The starting design was a 118-residue nanobody (VHH) directed against a bacterial PEP-CTERM protein-sorting domain-containing protein. It sat against several target loops and a short helix, using all three CDRs and part of its framework. Every structure and every verdict on binding here was computed, not measured.

Target sequence: MQNKILKGLSLALVLGAGSANAALMFDQNVTPDVIFGSGNANGSFTVDQNNGVELGLRGKLRHNAAGAPENTFNSNGDGTYSFNPGVAPTQAFPTAEWSFEWSINTNFDDSSGYNLSDLTFLLGLDSDPSLSTNFADSFDVINGAPCFDHALGNNGTGNGGGLATDCGAATAAADYSANIGSFNVAQNSWKPHWFLTGFDPTVDGTYDFFLAAFASDGSELARTSMQIIVGEGGSAEIPEPAPLMLLLSGLLGLTAARKFKKK

Starting nanobody: EVQLVESGGRLVRTGGSLRLSCAASGSLNGFAFSGWFRQAPGKEREVVALIPLLVGKTLHADFVKGRFTISRDNAKNTVYLQMNSLKPEDTAVYYCAAETYHDDGDYWGQGTQVTVSS

Backbone model:
């Protein structure tokens, strides 16, 4: 009796221009700061830094008991953020107490030389409050319209120092095009009901978000993700007895399950 | 500074139609959405319809879909709510609102009364 163990040791030596580490980092500052609004603290972002690109996501309390924003993020330390179900204090349905916030820096360490217009992006927006996901609302937050009023800046921009394009001006599209050609930082803070189809703040739910950046050849340069957990979070969806056909493409950036199928 | 002025609320019969108008007295730069909320007696205020001023999805509440239509006239800086097939359940004070992107707070009009009689 002889088992011959073939020694097949492949040492893959990766030399040359290796990419930066793609690991997610929790509870980080974004570079250079939070540049939208005024008085918004940096921190509690779930961040990826890869290929000289930094992407960040966080939840934030937009409406406290007095109806005002405050620097409370409710990070759980693992890329998830917890908020209460319900119509926000002093607000009306469908306003939740929380917002989701995002940051793009295409050149955070001065290594890439990218400005915003050099790349494409995808903001993944999950409208399904269950543990399943529905990313149909997703879009490119930089290139998805002729003008956005994001806070724009560079690595020297201070807190609240971002420039917003006047998208009401007759020159709006040209101004925005020039601005994203000149800046490497974009940020915004958004209410969920503005973008999430069928959003109901009063139900317990788990909402998935991702943010990805792509080179002109379609290669992914960086990706971050987070979850907003409302109340006890989402329930597992039990599929109807309809055919268990998988219409989900496994080529979406994050593993996204359909609203009736996961895995 | 922006002021929102509603008009068009009145008494109508069941099955009737009504158009509400919301005129903004200044620039809506820095606002994300504008539209209509309502509050019926003994109920909480709720969305009727919202329209993006820049990017986002037009929203109509499920209880008004097919009956109410939000629209805007950028030249007049005005948002409209066309209300058709009115029901007694539509009786409420209707408020115009403009929602901000950042932490600057939202703006509300004073409200206009809509009453639908049987």
């Amino acid at each position: 009796m002889q088992n011959k163990i073939l020694k097949g040791l492949s040492l893959a030596l990766v030399l040359g221009a290796g990419s930066a580490n793609a690991a997610l980092m929790f509870d980080q500052n974004v570079t250079p700061d939070v540049i939208f609004g005024s008085g918004n603290a940096n921190g509690s972002f779930t961040v990826d830094q890869n290929n000289g690109v930094e992407l960040g996501l966080r939840g934030k309390l937009r409406h406290n008991a007095a109806g005002a924003p405050e620097n409370t993020f409710n990070s759980n330390g693992d890329g998830t953020y917890s908020f209460n179900p319900g119509v926000a204090p002093t607000q009306a349905f469908p306003t939740a107490e929380w917002s989701f916030e995002w940051s793009i820096n295409t050149n955070f360490d001065d290594s890439s030389g990218y400005n915003l217009s050099d790349l494409t992006f995808l903001l993944g927006l999950d409208s399904d409050p269950s543990l399943s996901t529905n990313f149909a609302d997703s879009f490119d937050v930089i290139n998805g319209a002729p003008c956005f009023d994001h806070a724009l800046g560079n690595n020297g921009t201070g807190n609240g120092g971002g420039l917003a394009t006047d998208c009401g001006a007759a020159t709006a599209a040209a101004d925005y095009s020039a601005n994203i050609g000149s800046f490497n930082v974009a940020q915004n803070s958004w209410k969920p009901h503005w973008f999430l189809t069928g959003f109901d703040p009063t139900v317990d739910g788990t909402y998935d978000f991702f943010l990805a950046a792509f080179a002109s050849d379609g290669s992914e340069l960086a990706r971050t993700s987070m979850q907003i957990i409302v109340g006890e979070g989402g329930s597992a969806e039990i599929p109807e007895p309809a055919p268990l056909m998988l219409l989900l493409s496994g080529l979406l950036g994050l593993t996204a399950a359909r609203k009736f199928k996961k895995k | 500074e922006v002021q929102l002025v509603e008009s068009g609320g009145r008494l109508v019969r069941t099955g009737g139609s009504l158009r509400l108008s919301c005129a903004a007295s200044g620039s809506l730069n820095g606002f994300a959405f504008s539209g209509w909320f309502r509050q019926a007696p003994g109920k909480e205020r709720e969305v009727v319809a919202l329209i993006p001023l820049l990017v986002g999805k037009t929203l109509h509440a499920d209880f008004v879909k097919g009956r109410f239509t939000i629209s805007r006239d950028n030249a007049k800086n005005t948002v409209y709510l066309q209300m058709n097939s009115l029901k007694p359940e539509d009786t409420a004070v209707y408020y115009c609102a403009a929602e901000t992107y950042h932490d600057d707070g939202d703006y509300w009009g004073q409200g206009t009364q809509v009453t639908v009689s049987s």

Residues are numbered sequentially along each chain, without an antibody numbering scheme. Binder Ala32, Phe33, Glu99 and Tyr101 gathered around Trp194 on the target's helix. Binder Glu99 and Asp106 formed salt bridges with target Lys191, and the CDR3 backbone hydrogen-bonded to target Arg62. CDR2 leaned on target Phe148, while the framework met the target loop from Ala92 to Pro94.

## Variant 1: K57I

Binder Lys57, in CDR2, only grazed target Asp137 and Thr197. Under K57I, predicted affinity fell sharply, and the start remained the running best. The variant could not be placed reliably on the target. A short, branched isoleucine may be a poor substitute for a flexible positive charge near an aspartate, though such light contacts hardly explain so large a loss.

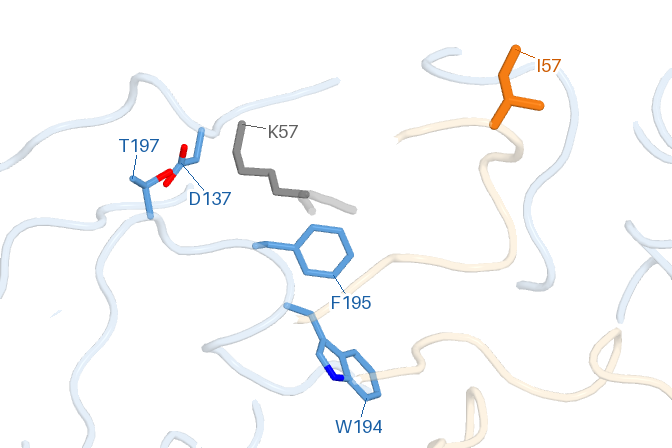
K57I laid onto the earlier pose, with the old side chain gray, the new one orange, and target Asp137, Trp194, Phe195 and Thr197 blue. In every panel, a dashed line is a polar contact in that particular model; the text counts only contacts that most of the models share.

## Variant 2: N29R, F33W, Y101I

In CDR1, Asn29 hydrogen-bonded to target Asp166 and Phe33 rested on target Trp194. In CDR3, Tyr101 lay against target Asp149, Trp190 and Trp194, with its backbone bonded to target Arg62. This variant's modelled grip was far looser than before, and it was set aside. No dependable pose emerged. Changing two aromatic neighbours of the same tryptophan may have spoiled their fit, but the three edits cannot be separated.

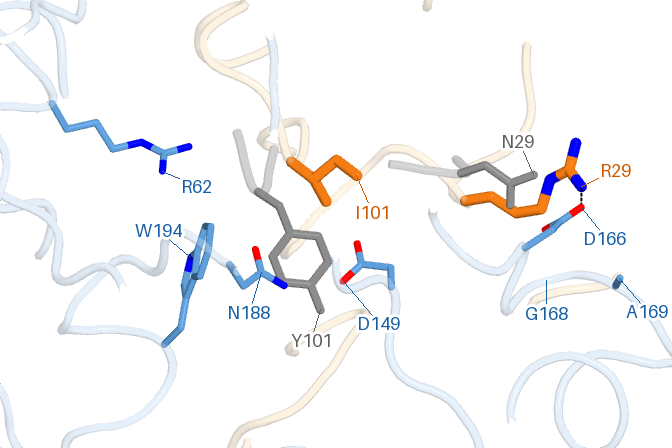
Y101I and N29R, with target Arg62, Asp149, Asp166 and Trp194.

## Variant 3: L54I, D106G

Leu54 in CDR2 touched target Phe148 and Cys167, and Asp106 in CDR3 paired with target Lys191. The prediction flagged this pair as probably looser than the running best, so neither edit was kept. Binder Ile54 retained only target Phe148, Gly106 made no lasting contact, and binder Glu99 lost its hydrogen bond to target His193. The missing salt bridge is a plausible cause, although the altered branching at position 54 could have contributed.

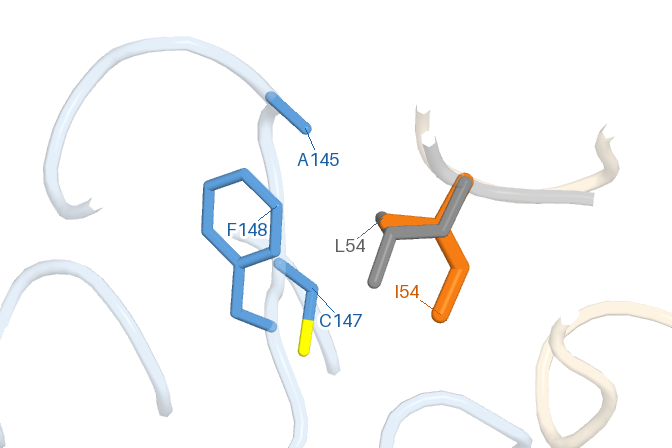
L54I, with the old binder laid onto the new pose beside target Ala145, Cys147 and Phe148.

## Variant 4: F33V, L59Y, E99D

Binder Phe33 lay on target Trp194, and Leu59 in CDR2 brushed target His193. Binder Glu99 paired with target Lys191 and hydrogen-bonded to both those helix residues. Together the edits appeared to impair predicted binding severely and were dropped. The complex had no trustworthy arrangement. Valine and aspartate are both shorter than the residues they replaced, so either may have fallen short of the helix.

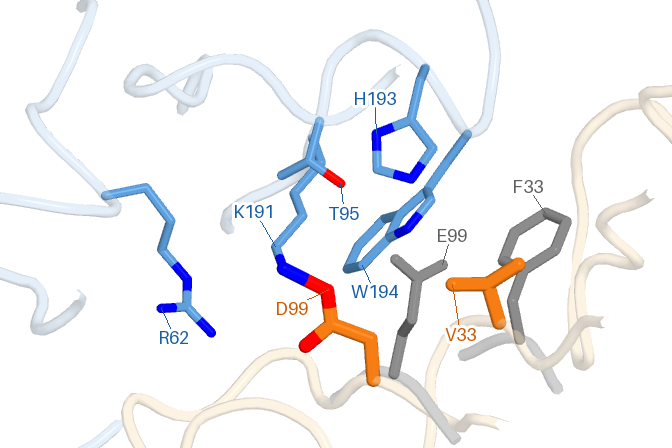
E99D and F33V, with target Lys191, His193 and Trp194.

## Variant 5: A32R

Ala32 in CDR1 sat against target Trp194. Under A32R, computed affinity dropped steeply, and alanine stayed. No reliable pose was found. A site that suits a methyl group beside an indole ring probably has little room for a long, charged side chain.

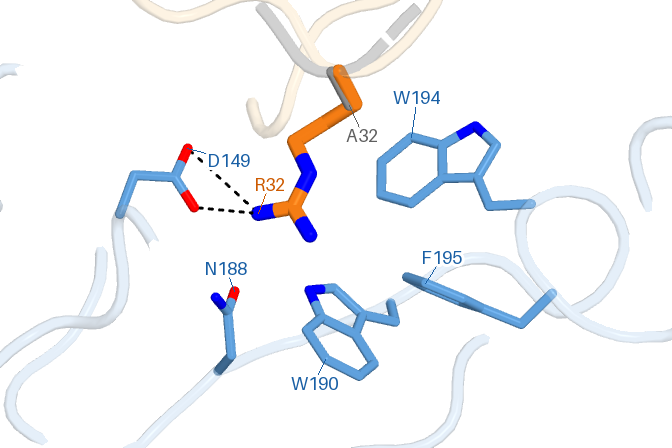
A32R, with target Asp149, Trp190, Trp194 and Phe195.

## Variant 6: A32L, K57F, H102L

Binder Ala32 touched target Trp194, binder Lys57 skimmed target Asp137 and Thr197, and the backbone of His102 in CDR3 bonded to target Arg62. The variant's predicted grip was much looser, and it was discarded. Its placement was uncertain. Crowding at position 32 or losing the lysine would each agree with the earlier single edits, but neither was isolated here.

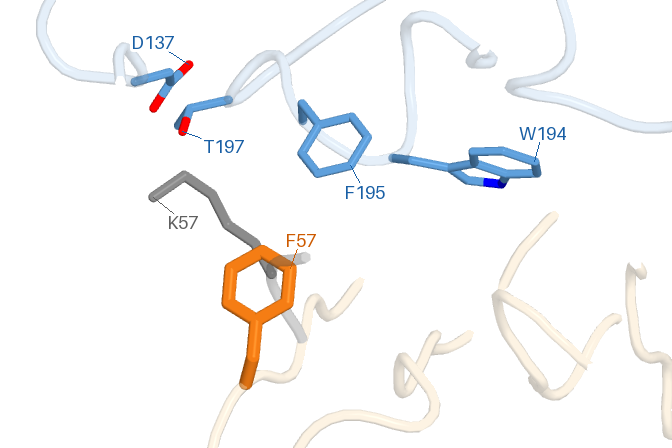
K57F laid onto the earlier pose, with target Asp137, Trp194, Phe195 and Thr197.

## Variant 7: G56D

Gly56 in CDR2 lightly touched target Phe195. G56D was predicted to be looser than the running best, which remained the start. Binder Asp56 found no steady partner and the pose shifted. Binder Pro52 and Leu59 gained contact with target Trp194 and Thr197 respectively, while binder Tyr101 left that tryptophan. Glycine may allow a close approach or a backbone turn that aspartate cannot match.

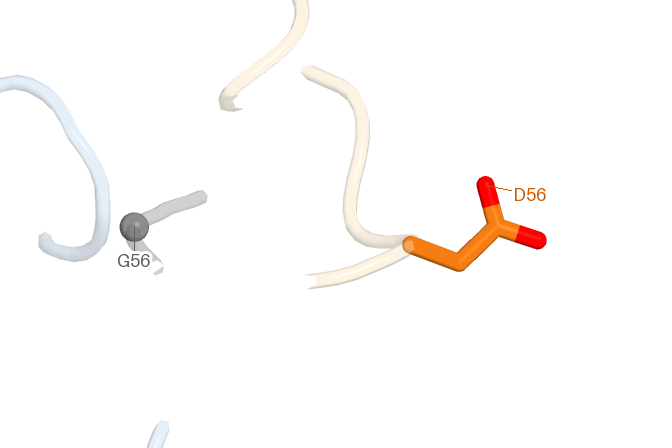
G56D, with the old binder laid onto the new pose.

## Variant 8: L54S, T100S, H102Y

Binder Leu54 lay against target Phe148 and Cys167, while Thr100 and His102 in CDR3 held target Arg62 through their backbones. These edits appeared to improve modelled binding, and all three entered the running best.

Binder Ser54 now hydrogen-bonded to target Asp149, including its backbone, and binder Ser100 kept the bond to target Arg62. Binder Tyr102 spread across target Phe36, Gly37 and Ser189 and hydrogen-bonded to target Asn188. Binder Val55 also reached target Trp190, and binder Tyr101 added a hydrogen bond to target Asp149 and contact with target Asn188. A small hydroxyl suits a nearby carboxylate, and tyrosine offers a broad ring with a polar tip. Either could explain the gain, but the credit belongs to the set.

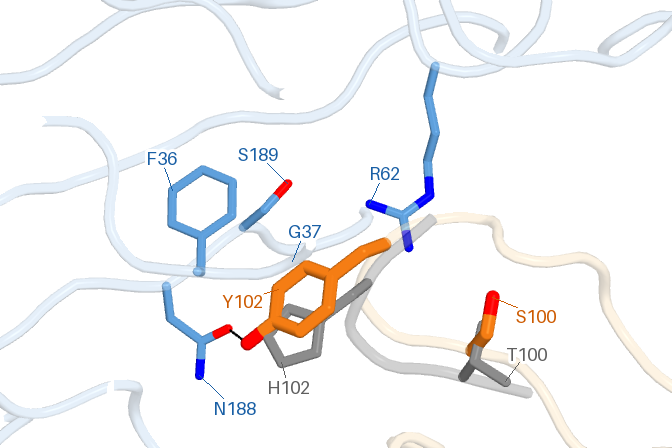
H102Y and T100S, with target Phe36, Gly37, Arg62, Asn188 and Ser189.

## Variant 9: F33W, Y101I, D103L

Binder Phe33 touched target Trp194, and binder Tyr101 engaged target Arg62, Asp149, Asn188, Trp190 and Trp194. Asp103 in CDR3 rested on target Pro69 and formed a salt bridge with target Arg62. Under these edits, expected affinity moved far downward, and none was retained. There was no credible pose to inspect. F33W and Y101I were shared with variant 2, which casts suspicion on them without clearing D103L.

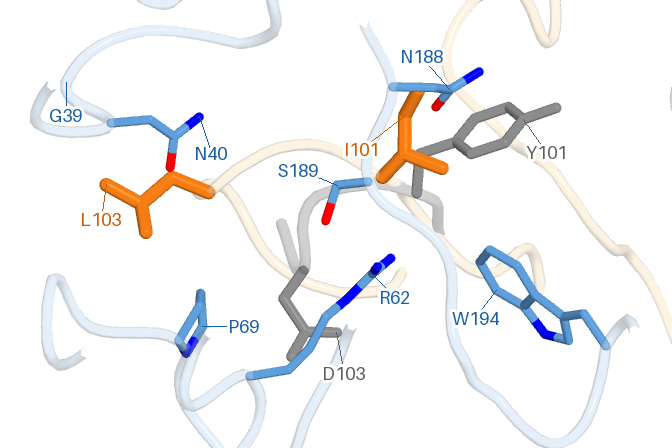
Y101I and D103L, with target Arg62, Pro69, Asn188 and Trp194.

## Variant 10: S100D

Binder Ser100 held target Arg62 through a backbone hydrogen bond. The S100D variant's computed grip was looser than before, so serine stayed. Binder Asp100 kept that bond, and binder Asp104 gained contact with target His63. The contacts do not explain the decline.

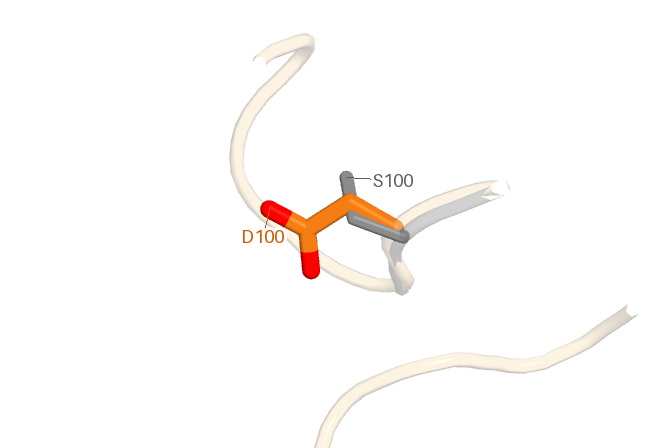
The S100D edit in the binder.

## Variant 11: Y101D

Binder Tyr101 hydrogen-bonded to target Asp149 and, through its backbone, target Arg62, while also touching target Asn188, Trp190 and Trp194. Y101D was flagged in the prediction as probably far looser than the running best and was rejected. The binder could not be positioned with confidence. Aspartate likely did double harm, removing a ring from between tryptophans and putting a negative charge beside another.

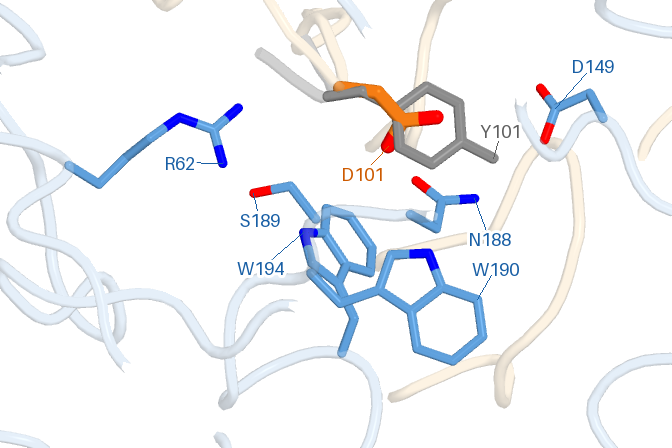
Y101D, with target Arg62, Asp149, Trp190 and Trp194.

## Variant 12: S34M

Ser34 in CDR1 had no persistent contact with the target. S34M appeared to improve predicted binding and was carried forward. Binder Met34 made no steady contact either, but binder Lys57 now pressed against target Asp137 and Phe195 and formed a backbone-to-backbone hydrogen bond with target Trp194. The effect was presumably indirect: methionine may fill space within the nanobody and help position its loops.

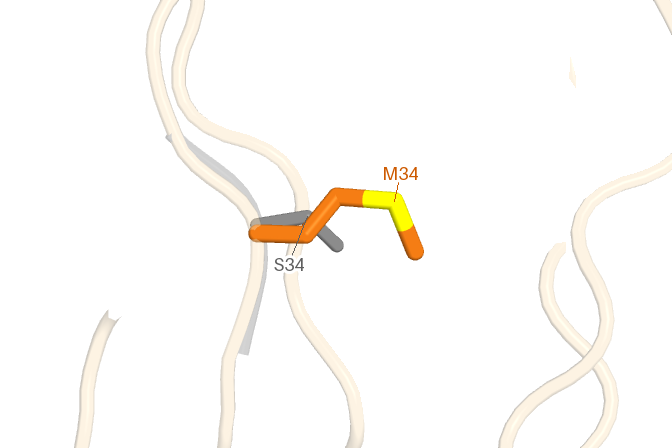
The S34M edit in the binder.

## Variant 13: F33V, S54Y, Y101I

Binder Phe33 touched target Trp194, binder Ser54 bonded to target Asp149, and binder Tyr101 contacted both, along with target Arg62 and Trp190. Under these edits, modelled affinity fell a long way, leaving the running best unchanged.

In a shifted pose, binder Val33 still touched target Trp194, and binder Tyr54 kept a bond to target Asp149 while reaching target Phe148 and Phe195. Binder Ile101, however, merely grazed target Asp149. Binder Val47 and Lys57 lost their backbone bonds to the target, and binder Val55 left target Trp190. Salt bridges gained by binder Glu99 and Asp104 apparently could not offset the disturbed packing and backbone pairing.

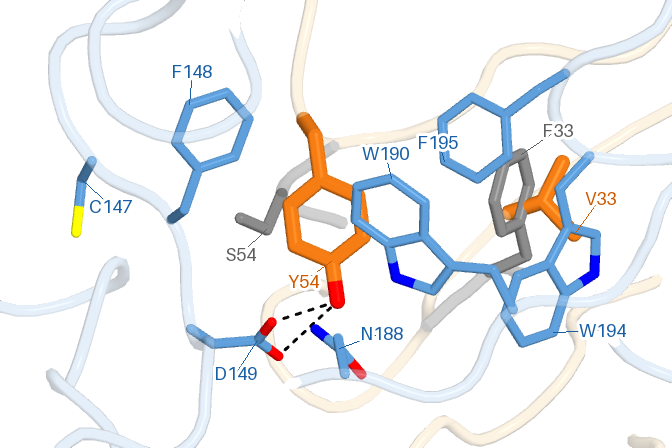
S54Y and F33V, with target Phe148, Asp149, Trp194 and Phe195.

## Variant 14: F31L, D104L

Phe31 in CDR1 brushed target Asp149, and Asp104 in CDR3 only just reached target His63 and Gln91. This variant's predicted grip was tighter than before, and it became the running best. Binder Leu31 remained marginal, while the backbone of binder Leu104 hydrogen-bonded to target Arg62. Next door, binder Asp103 settled against target Gly37 and Ser38, bonding to the latter's backbone. This suggests a better-seated CDR3, though neither edit was tried alone.

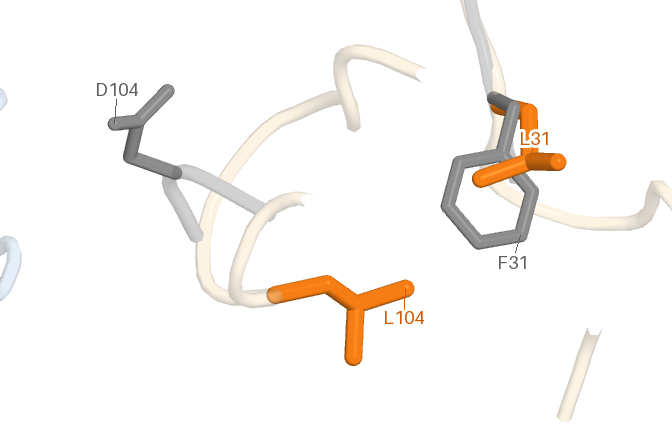
D104L and F31L, with the old binder laid onto the new pose.

## Variant 15: F33L

Binder Phe33 still rested on target Trp194. The prediction marked F33L as probably much looser than the running best, and phenylalanine was kept. Leucine preserved the tryptophan contact and binder Glu99 gained a salt bridge to target Lys191. In the framework, however, Arg45 left target Ala92 and Val47 lost its backbone bond to target Phe93. The flat ring may set a spacing that lets the framework engage.

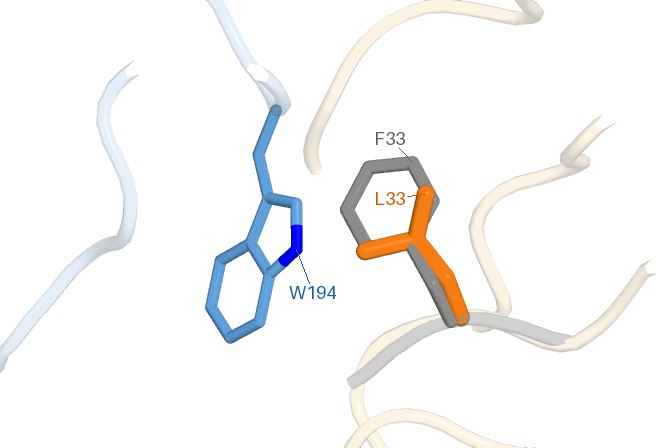
F33L, with target Trp194.

## Variant 16: F33W

This edit enlarged the ring of binder Phe33, which lay against target Trp194. F33W appeared to impair computed binding greatly and was not kept. Binder Trp33 maintained the contact, and binder Tyr101 gained contacts with target Arg62 and Asn188. Yet binder Val47 and Lys57 lost their backbone bonds to the target, and the lysine also left target Phe195. Since both smaller and larger residues fared badly, shape probably matters here more than hydrophobicity alone.

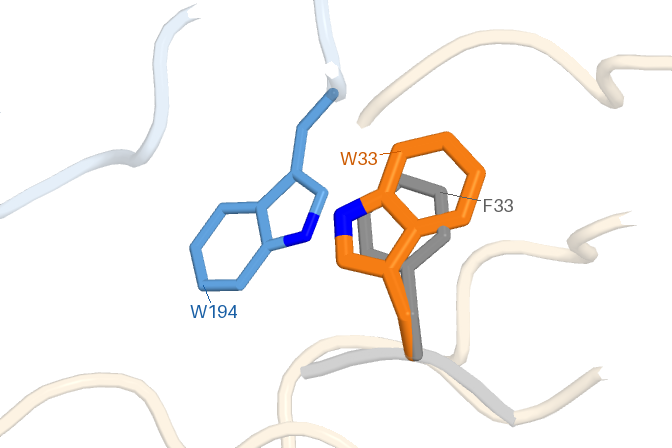
F33W, with target Trp194.

## The best design and what the target favors

Variant 14 was the overall best, with predicted binding far better than the start. It carried F31L, S34M, L54S, T100S, H102Y and D104L.

Final nanobody: EVQLVESGGRLVRTGGSLRLSCAASGSLNGLAFMGWFRQAPGKEREVVALIPLSVGKTLHADFVKGRFTISRDNAKNTVYLQMNSLKPEDTAVYYCAAESYYDLGDYWGQGTQVTVSS

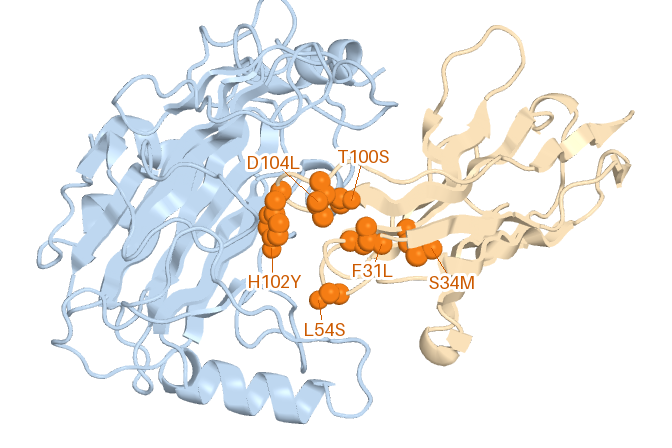
The whole final complex, with the target pale blue, the binder pale orange, and side chains that differ from the start as orange spheres.

The predictions favor a closely fitted cluster around target Trp194: a small alanine at binder position 32, phenylalanine at 33 and tyrosine at 101, with Glu99 hydrogen-bonding to the helix. In CDR2 they favor glycine at 56 and lysine at 57, which ended up in a salt bridge with target Asp137, while Val55 supplied a hydrophobic surface for nearby target aromatics. Methionine at binder position 34 seemed to help indirectly.

With support only from combined edits, they also favor binder Ser54 facing target Asp149, binder Tyr102 reaching target Phe36 and Asn188, and binder Asp106 opposite target Lys191. Backbone hydrogen bonds completed the interface, from CDR3 to target Arg62, framework Val47 to target Phe93, and binder Lys57 to target Trp194.

On the binder, the predictions argue against bulk at 32, resizing 33, hydrophobic replacements at 57, and aspartate at 56, 100 or 101. They also disfavor trading the Val47 and Lys57 backbone bonds for new contacts elsewhere, even salt bridges.